Target, the DRBM domain of Ribonuclease 3 from Dehalococcoides mccartyi: DYKSRLQELIQAQLQLTPRYRITNFSGPEHNRLFIAEVYAEDRVFAEGSGRSKKEAETNAAKVALQQFEN
Starting nanobody, numbered sequentially along the chain: EVQLVESGGGLVQPGGSLRLSCAASGVTEDFFVVGWFRQAPGKGREFVATHYSGPRSTRTNYADSVKGRFTISRDNAGNSVYLQMNSLRAEDTAVYYCLFVSTSRRRRGTIYRYWGQGTQVTVSS

Backbone model:
Amino acid sequence: DYKSRLQELIQAQLQLTPRYRITNFSGPEHNRLFIAEVYAEDRVFAEGSGRSKKEAETNAAKVALQQFEN
Amino acid sequence: EVQLVESGGGLVQPGGSLRLSCAASGVTEDFFVVGWFRQAPGKGREFVATHYSGPRSTRTNYADSVKGRFTISRDNAGNSVYLQMNSLRAEDTAVYYCLFVSTSRRRRGTIYRYWGQGTQVTVSS
């Protein structure tokens, strides 16, 4: 649910739409590590990792949410 | 320490115009989003206009209620943002707040949001 929370925050406050991409992966097929970035327009907000693409994206969203300290 | 100073509000008749200004001082940062929000009595703060500046692109966004009437702009140095408000209506009455958004090099990607104190715009016959 971090992706939905991030979209709501960034849309409401910045009028931008977060997007995700896998920037790297490594390891054997049964033990892959994926790295994802979350960005908007041409600015990267955060990255995260996970055992699946979905987990990596979710973790990138979690890190991005933590950057909005107030 | 970033300080924002809004100006340009006031009392104006329907159909009139105002130009709001907001200047940032105290620090040089990469303000990749600047914008304007407003808050009418008894309501929440709502989006009015934003300007995104990235390495390769820019983009402006407007609330549907102000498209064609309001124009956001910023100066070349990026430390000031403006809102030209034309064809004003009673429903535009609100306190208008500027917003500046930057990242910090000290805290690896931390995003700081700076809000002005607000300037009152009143549209009344």

Every structure and every binding outcome here comes from a structure prediction model's view of the interface; nothing was measured in the lab.

### Y52->S, S53->T, R113->Q

Problem: In the parent, Y52 (CDR2) packs on the target's L16 and E41 and hydrogen-bonds to D42. S53, next door, only comes near R43. R113 (CDR3) hydrogen-bonds to Q13 and to the backbone of F68. Do these three substitutions strengthen how the binder holds onto the target?

Solution: Yes, binding is predicted to strengthen, and this mutant becomes the parent. The modelled pose shifts. S52 hydrogen-bonds to E41, the backbone of T53 to R43, and Q113 keeps both of R113's partners while packing on F68. Perhaps the smaller S52 lets the loop settle differently, but the three substitutions can't be separated.

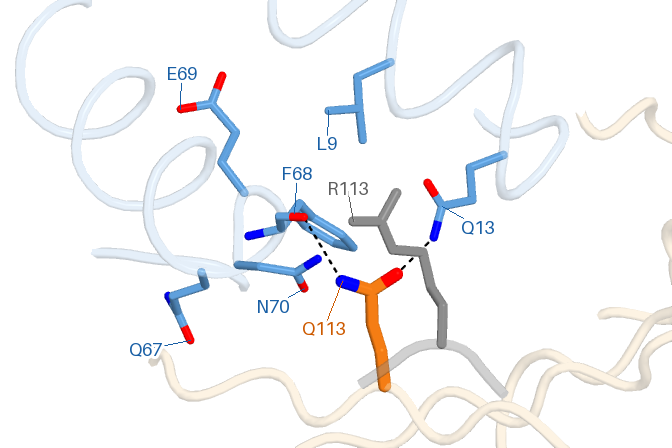
Close-up of R113->Q near the target's Q13, Q67 and F68, with the old side chain in gray, the new one in orange and the target's residues in blue. Here and below, any dashes link polar atoms that lie close in one sampled model; some don't hold up in repeat predictions, and the text doesn't count them.

### F32->L, S52->H, G109->P

Problem: F32 (CDR1) packs on the target's E41, R43 and F45. S52 hydrogen-bonds to E41, and the backbone of G109 (CDR3) to Q67. Would you expect this triple mutant to loosen the binder's hold?

Solution: Yes, it is predicted to loosen greatly, so the parent stays. The model settles on no trustworthy pose, which leaves no new contacts to read. Losing the aromatic ring at 32 may contribute, but the blame can't be divided among the three.

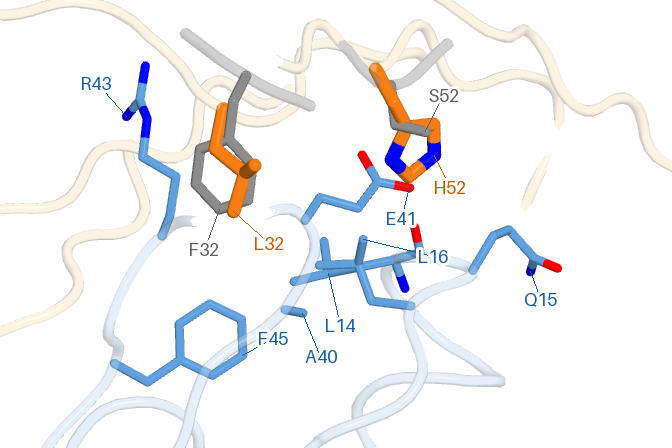
Close-up of F32->L and S52->H near the target's L16, E41, R43 and F45.

### P55->V

Problem: P55 (CDR2) packs on the target's E41 and D42. In the computational model, does P55->V tighten or loosen the complex?

Solution: Neither; the modelled complex holds about as well as before, and the parent is kept. V55 still packs on D42 and adds a backbone hydrogen bond to it. Its own packing on E41 goes, but S52 now packs there, so the gains and losses plausibly cancel.

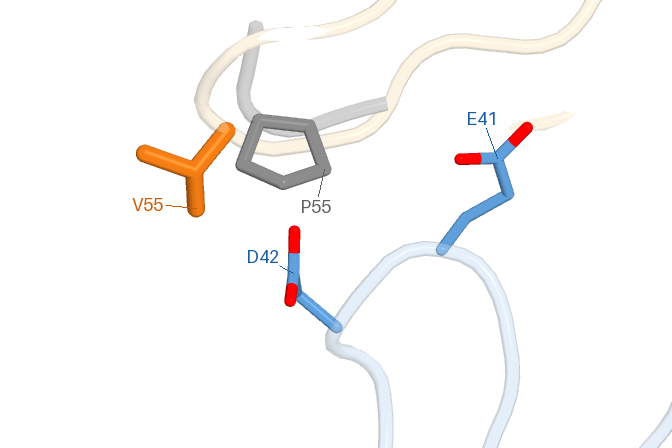
Close-up of P55->V near the target's E41 and D42.

### I111->V

Problem: I111 (CDR3) packs on the target's F45 and F68, and its backbone hydrogen-bonds to Q67. How does I111->V look for binding?

Solution: Promising: predicted binding improves, and V111 enters the parent. The listed contacts are the same as before, so they don't explain the gain. One possibility is that the slightly smaller side chain fits better between the two phenylalanines.

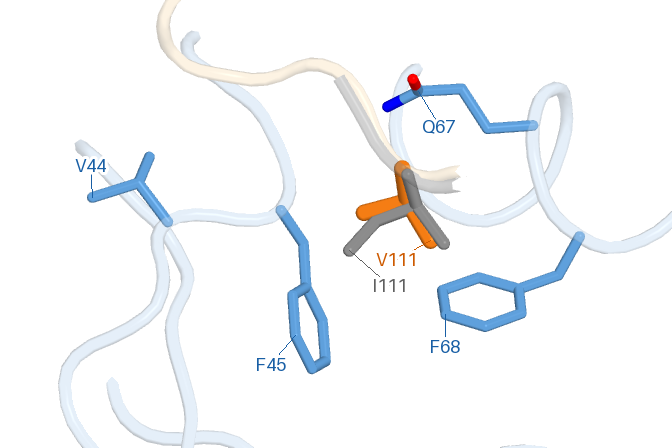
Close-up of I111->V near the target's V44, F45, Q67 and F68.

### V33->W, T103->D, G109->L, Q113->L

Problem: V33 (CDR1) packs on the target's L14 and T103 (CDR3) on R43. The backbone of G109 hydrogen-bonds to Q67. Q113 packs on F68 and hydrogen-bonds to its backbone. Evaluate the effect of the four substitutions on the binder's affinity for the target.

Solution: Predicted affinity drops sharply, and the parent is unchanged. No reliable pose emerges. Leucine at 113 can't make the side-chain hydrogen bond that glutamine makes, which may hurt, but any of the four could be responsible.

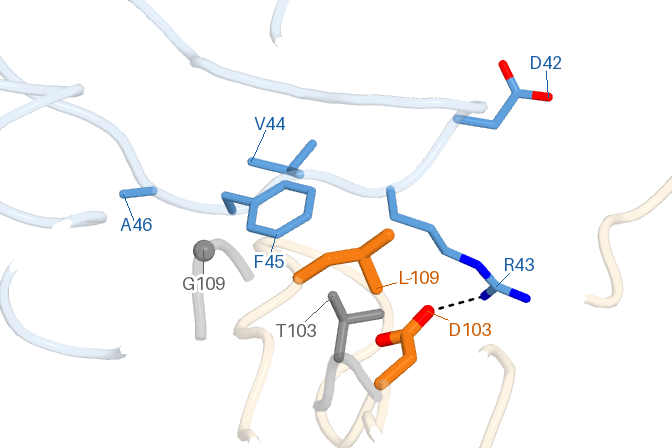
Close-up of G109->L and T103->D near the target's R43, V44, F45 and A46.

### V33->I, G54->K, R59->P, L99->I

Problem: V33 packs on the target's L14. The other three sit close without firm contacts: G54 (CDR2) by E41 and R43, R59 (CDR2) by Q15, L16 and E41, and L99 (CDR3) by Q13 and L14. What happens to binding if we go with all four?

Solution: It gets much weaker, according to the prediction, and the parent stands. Again the model gives no dependable pose. R59->P removes a positive charge near the acidic E41, a plausible cost, though nothing here isolates it.

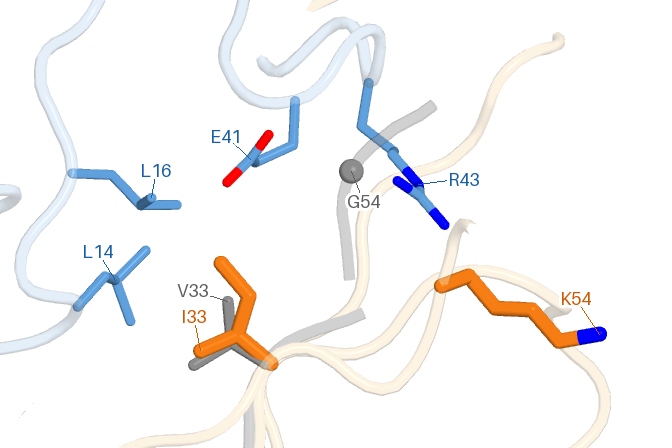
Close-up of V33->I and G54->K near the target's L14, L16, E41 and R43, with the mutant laid onto the earlier design's pose.

### F32->Y

Problem: F32 packs on the target's E41, R43 and F45. Tyrosine keeps the ring and adds a hydroxyl. Does F32->Y strengthen how the binder holds onto the target?

Solution: No, binding is predicted to get far weaker, and F32 remains in the parent. This time the substitution is alone, so the loss belongs to it. The added polar group may be poorly placed in this packed spot, but without a reliable pose that is only a guess.

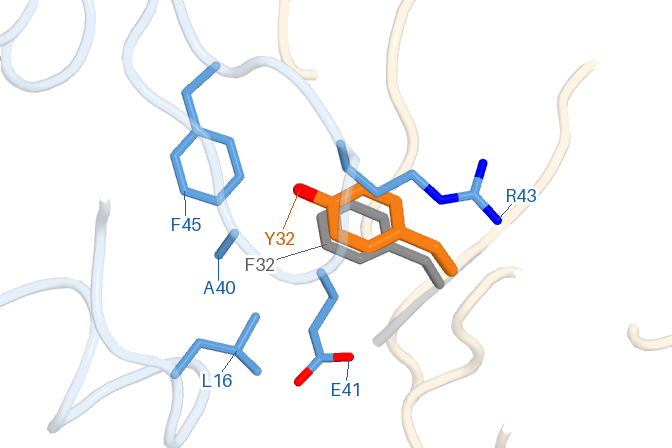
Close-up of F32->Y near the target's E41, R43 and F45.

### V33->F

Problem: V33 packs on the target's L14. Would you expect V33->F, a larger hydrophobic side chain, to loosen this binder's hold?

Solution: No, the predicted hold is essentially unchanged, and the parent keeps V33. F33 still packs on L14. Nearby, L99 now packs on Q13 and Q113 hydrogen-bonds to the backbone of Q67, while V101 (CDR3) gives up its packing on L14. The extra bulk seems to rearrange contacts rather than add to them.

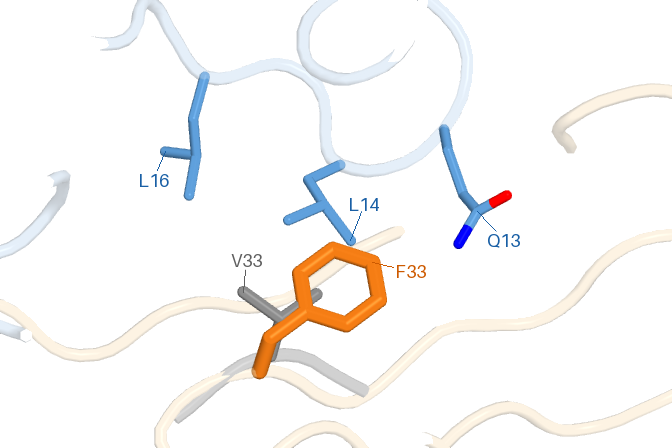
Close-up of V33->F near the target's Q13, L14 and L16.

### T110->V

Problem: T110 (CDR3) lies near the target's V44, F45 and Q67 without a firm contact. In the computational model, does T110->V tighten or loosen the complex?

Solution: Neither, as far as the model can tell, and the parent carries on. V110 sits by the same three residues, just as loosely. Threonine and valine are close in size, and no hydrogen bond to the target was there to lose.

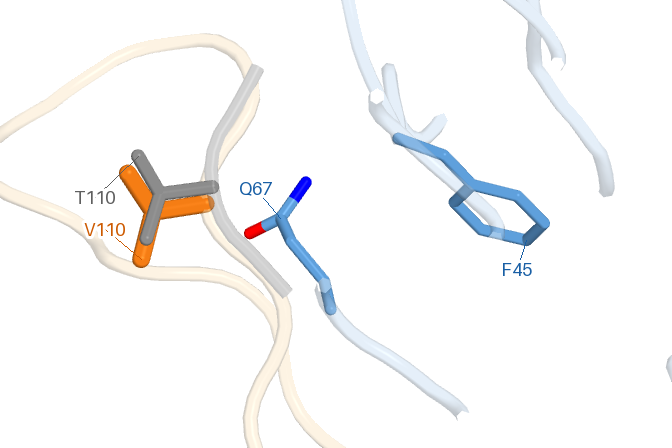
Close-up of T110->V near the target's F45 and Q67.

### T50->A, G54->P, G109->Y

Problem: T50 (CDR2) lies near the target's Q13, L14 and Q15, and G54 near E41 and R43. The backbone of G109 hydrogen-bonds to Q67. How does this triple mutant look for binding?

Solution: Poor; predicted binding deteriorates badly, and the parent is retained. There is no pose to trust. Swapping glycine for bulky tyrosine at 109 could disturb the loop, but the other two substitutions are equally open to suspicion.

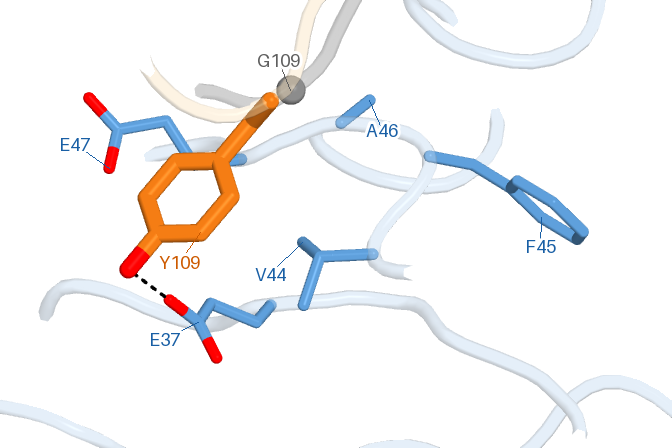
Close-up of G109->Y near the target's E37, V44, F45, A46 and E47.

### V33->F, P55->K, G109->P, T110->V

Problem: V33 packs on the target's L14, and P55 on E41 and D42. The backbone of G109 hydrogen-bonds to Q67, and T110 lies near V44, F45 and Q67. Evaluate the effect of the four substitutions on the binder's affinity for the target.

Solution: Predicted affinity increases, and this mutant is the new parent. P109 trades the hydrogen bond for packing on V44, A46 and E47. F33 packs on L14, K55 packs on D42 with a backbone hydrogen bond to it, and R59 forms a salt bridge with E41. R108 (CDR3) loses its salt bridge with E37. Proline's added hydrophobic surface may help, but G109->P and P55->K were not tried alone.

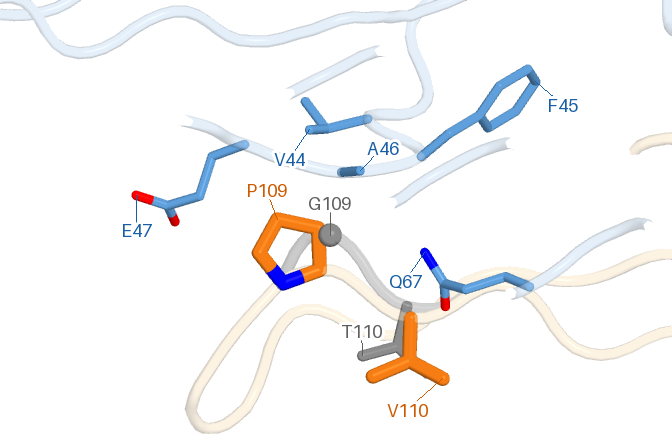
Close-up of G109->P and T110->V near the target's V44, F45, A46, E47 and Q67.

### D30->T, F32->L, F33->W, L99->M

Problem: D30 (CDR1) forms a salt bridge with the target's R43. F32 packs on E41, R43 and F45, F33 on L14, and L99 on Q13. What happens to binding if we go with these four?

Solution: Binding gets much weaker in the prediction, so the parent stays. W33 reaches more of the target, packing on L14, L16, R43 and F45 and hydrogen-bonding to E41. But T30 has no steady contact, L32 keeps only R43, and T50, S52 and K55 lose packing. Losing D30's charge opposite R43 is one likely cost among several.

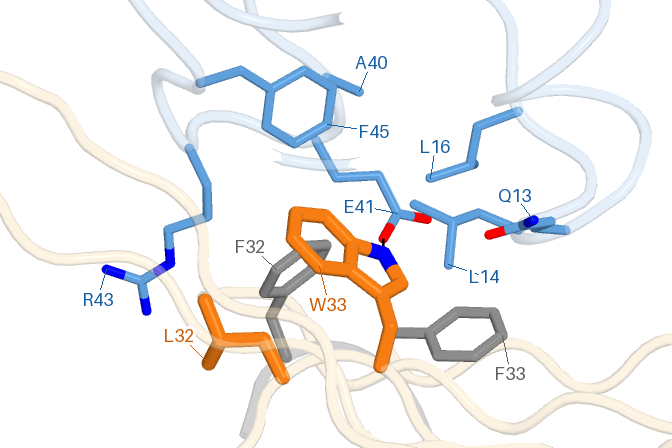
Close-up of F33->W and F32->L near the target's L14, L16, E41, R43 and F45.

### L99->R, V101->I, V111->L

Problem: L99 packs on the target's Q13 and V101 lies near L14. V111 packs on F45, Q67 and F68, with a backbone hydrogen bond to Q67. Does this mutant strengthen how the binder holds onto the target?

Solution: No, predicted binding is far weaker, and the parent is unchanged. Yet R99 hydrogen-bonds to Q13, I101 packs on L14, and L111 keeps all of V111's contacts. T103 does lose its packing on F45, but the contacts don't really account for so large a drop.

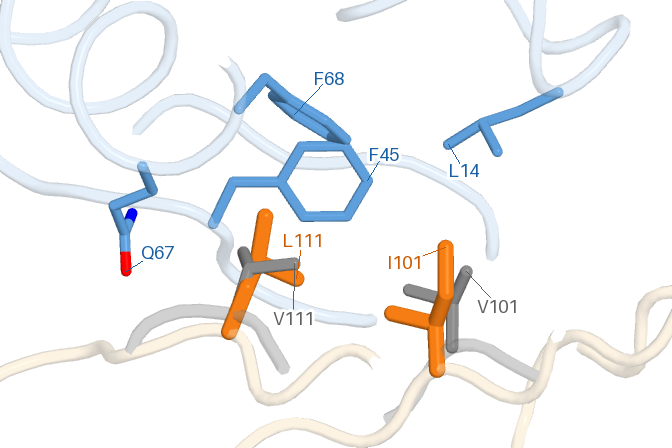
Close-up of V111->L and V101->I near the target's L14, F45, Q67 and F68.

### F33->Y, R105->E, V111->I

Problem: F33 packs on the target's L14. R105 (CDR3) forms a salt bridge with E37 and packs on V44, though it also sits near the like-charged R21. V111 packs on F45, Q67 and F68. Would you expect this mutant to loosen the binder's hold?

Solution: Yes, and by a wide margin in the prediction; the parent remains. Y33 packs on L14 and L16 and hydrogen-bonds to the backbone of L14, and I111 keeps V111's contacts. E105 merely comes near R43. Reversing the charge that paired with E37 is a likely cost, though it isn't isolated.

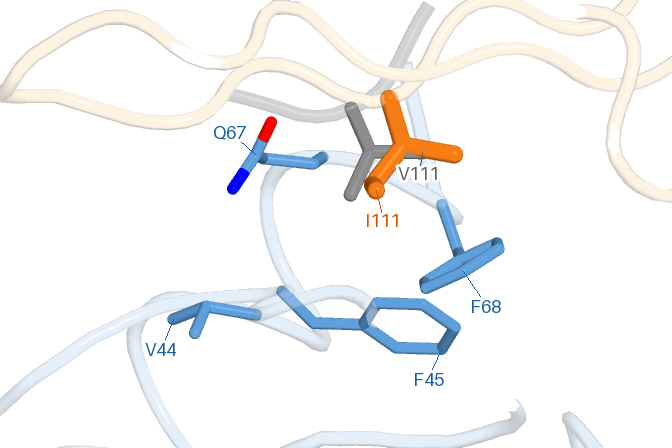
Close-up of V111->I near the target's V44, F45, Q67 and F68.

### D30->G, G54->S, P109->G, V110->T

Problem: D30 forms a salt bridge with the target's R43, and G54 lies near E41, D42 and R43. P109 packs on V44, A46 and E47, and V110 lies near F45 and Q67. In the computational model, does this mutant tighten or loosen the complex?

Solution: It loosens the modelled complex severely, and the parent is kept. G30 makes no steady contact. S54 packs on E41, the backbone of G109 hydrogen-bonds to Q67, and R108 forms a salt bridge with E37. These gains evidently don't compensate, perhaps because D30's charge pairing is gone.

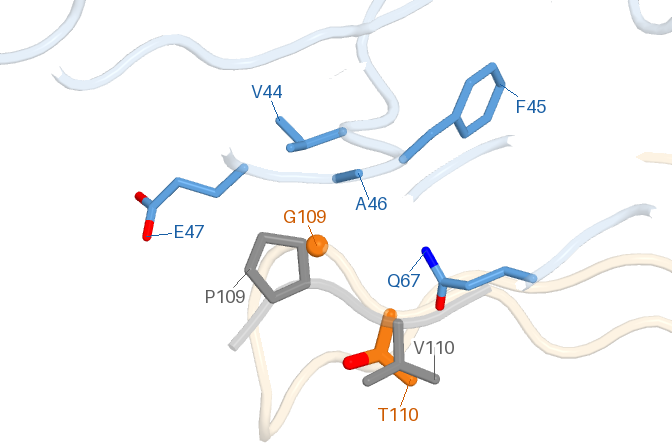
Close-up of P109->G and V110->T near the target's V44, F45, A46, E47 and Q67.

### S52->Y

Problem: S52 hydrogen-bonds to the target's E41 and packs on it. S52->Y puts back the residue the starting nanobody had. How does it look for binding?

Solution: Poor; predicted binding deteriorates sharply, and S52 stays in the parent. Y52 packs on L16 and E41 but lacks the hydrogen bond to E41. F32 also stops packing on E41, and T103 on R43. The larger side chain probably crowds its neighbors in this pose.

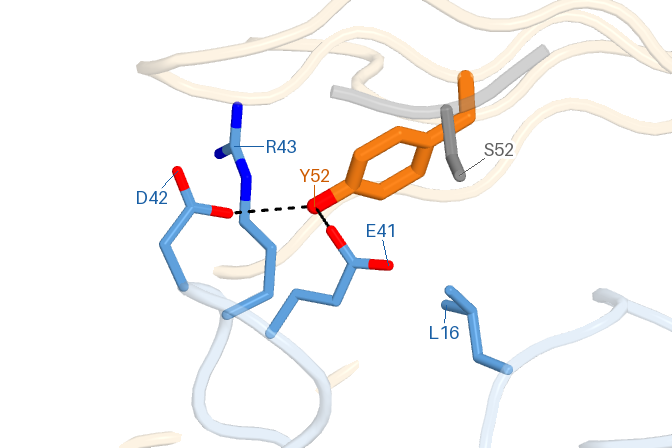
Close-up of S52->Y near the target's L16, E41, D42 and R43.

### F33->V, R105->G, P109->G, V111->I

Problem: F33 packs on the target's L14. R105 forms a salt bridge with E37, P109 packs on V44, A46 and E47, and V111 packs on F45, Q67 and F68. Evaluate the effect of the four substitutions on the binder's affinity for the target.

Solution: Predicted affinity decreases greatly, and the parent holds. G105 has no steady contact, while V33 and G109 only lie near the target. I111 keeps V111's contacts. Glycine offers no charge to pair with E37, a plausible part of the loss.

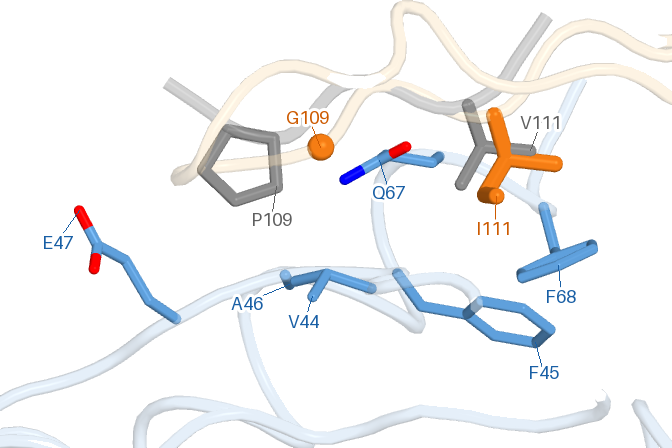
Close-up of V111->I and P109->G near the target's V44, F45, A46, E47, Q67 and F68.

### What this target wants from a binder

The best design overall is the mutant that brought in F33, K55, P109 and V110 together, on top of S52, T53, Q113 and V111. It is predicted to bind far better than the starting nanobody.

Final nanobody: EVQLVESGGGLVQPGGSLRLSCAASGVTEDFFFVGWFRQAPGKGREFVATHSTGKRSTRTNYADSVKGRFTISRDNAGNSVYLQMNSLRAEDTAVYYCLFVSTSRRRRPVVYQYWGQGTQVTVSS

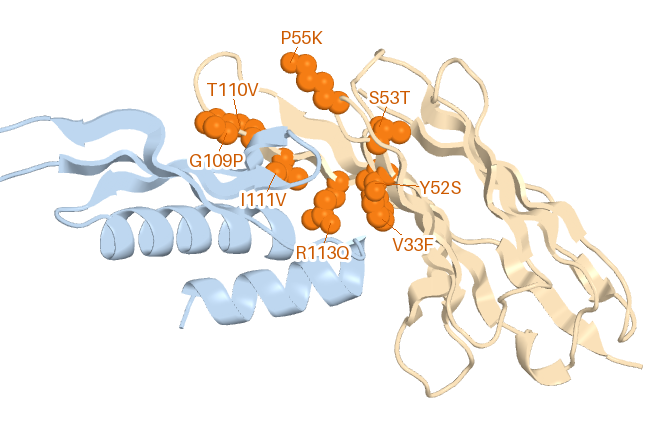
The whole final complex, with the target in pale blue, the binder in pale orange and the side chains that differ from the start as orange spheres.

The predictions favor phenylalanine at 32, against the target's E41, R43 and F45: tyrosine alone is costly, and both mutants with leucine fail. They favor a small serine at 52, beside E41, where tyrosine alone does badly. At 111, against F45 and F68, valine beats isoleucine when tested alone.

Charge matters too, with less certainty. Keep an acid at 30 facing R43 and a base at 105 facing E37; every mutant that lost either one does poorly, but always alongside other substitutions. The same doubt covers L99, which fails whenever it is replaced.

Some positions are forgiving. Valine and phenylalanine perform alike at 33, as do proline and valine at 55, and threonine and valine at 110. Proline at 109 depends on its company: it appears in one failed mutant and in the best one.

Above all, avoid judging by contact counts. Several mutants gain contacts, or keep those of the substituted residue, and are still predicted to bind far worse.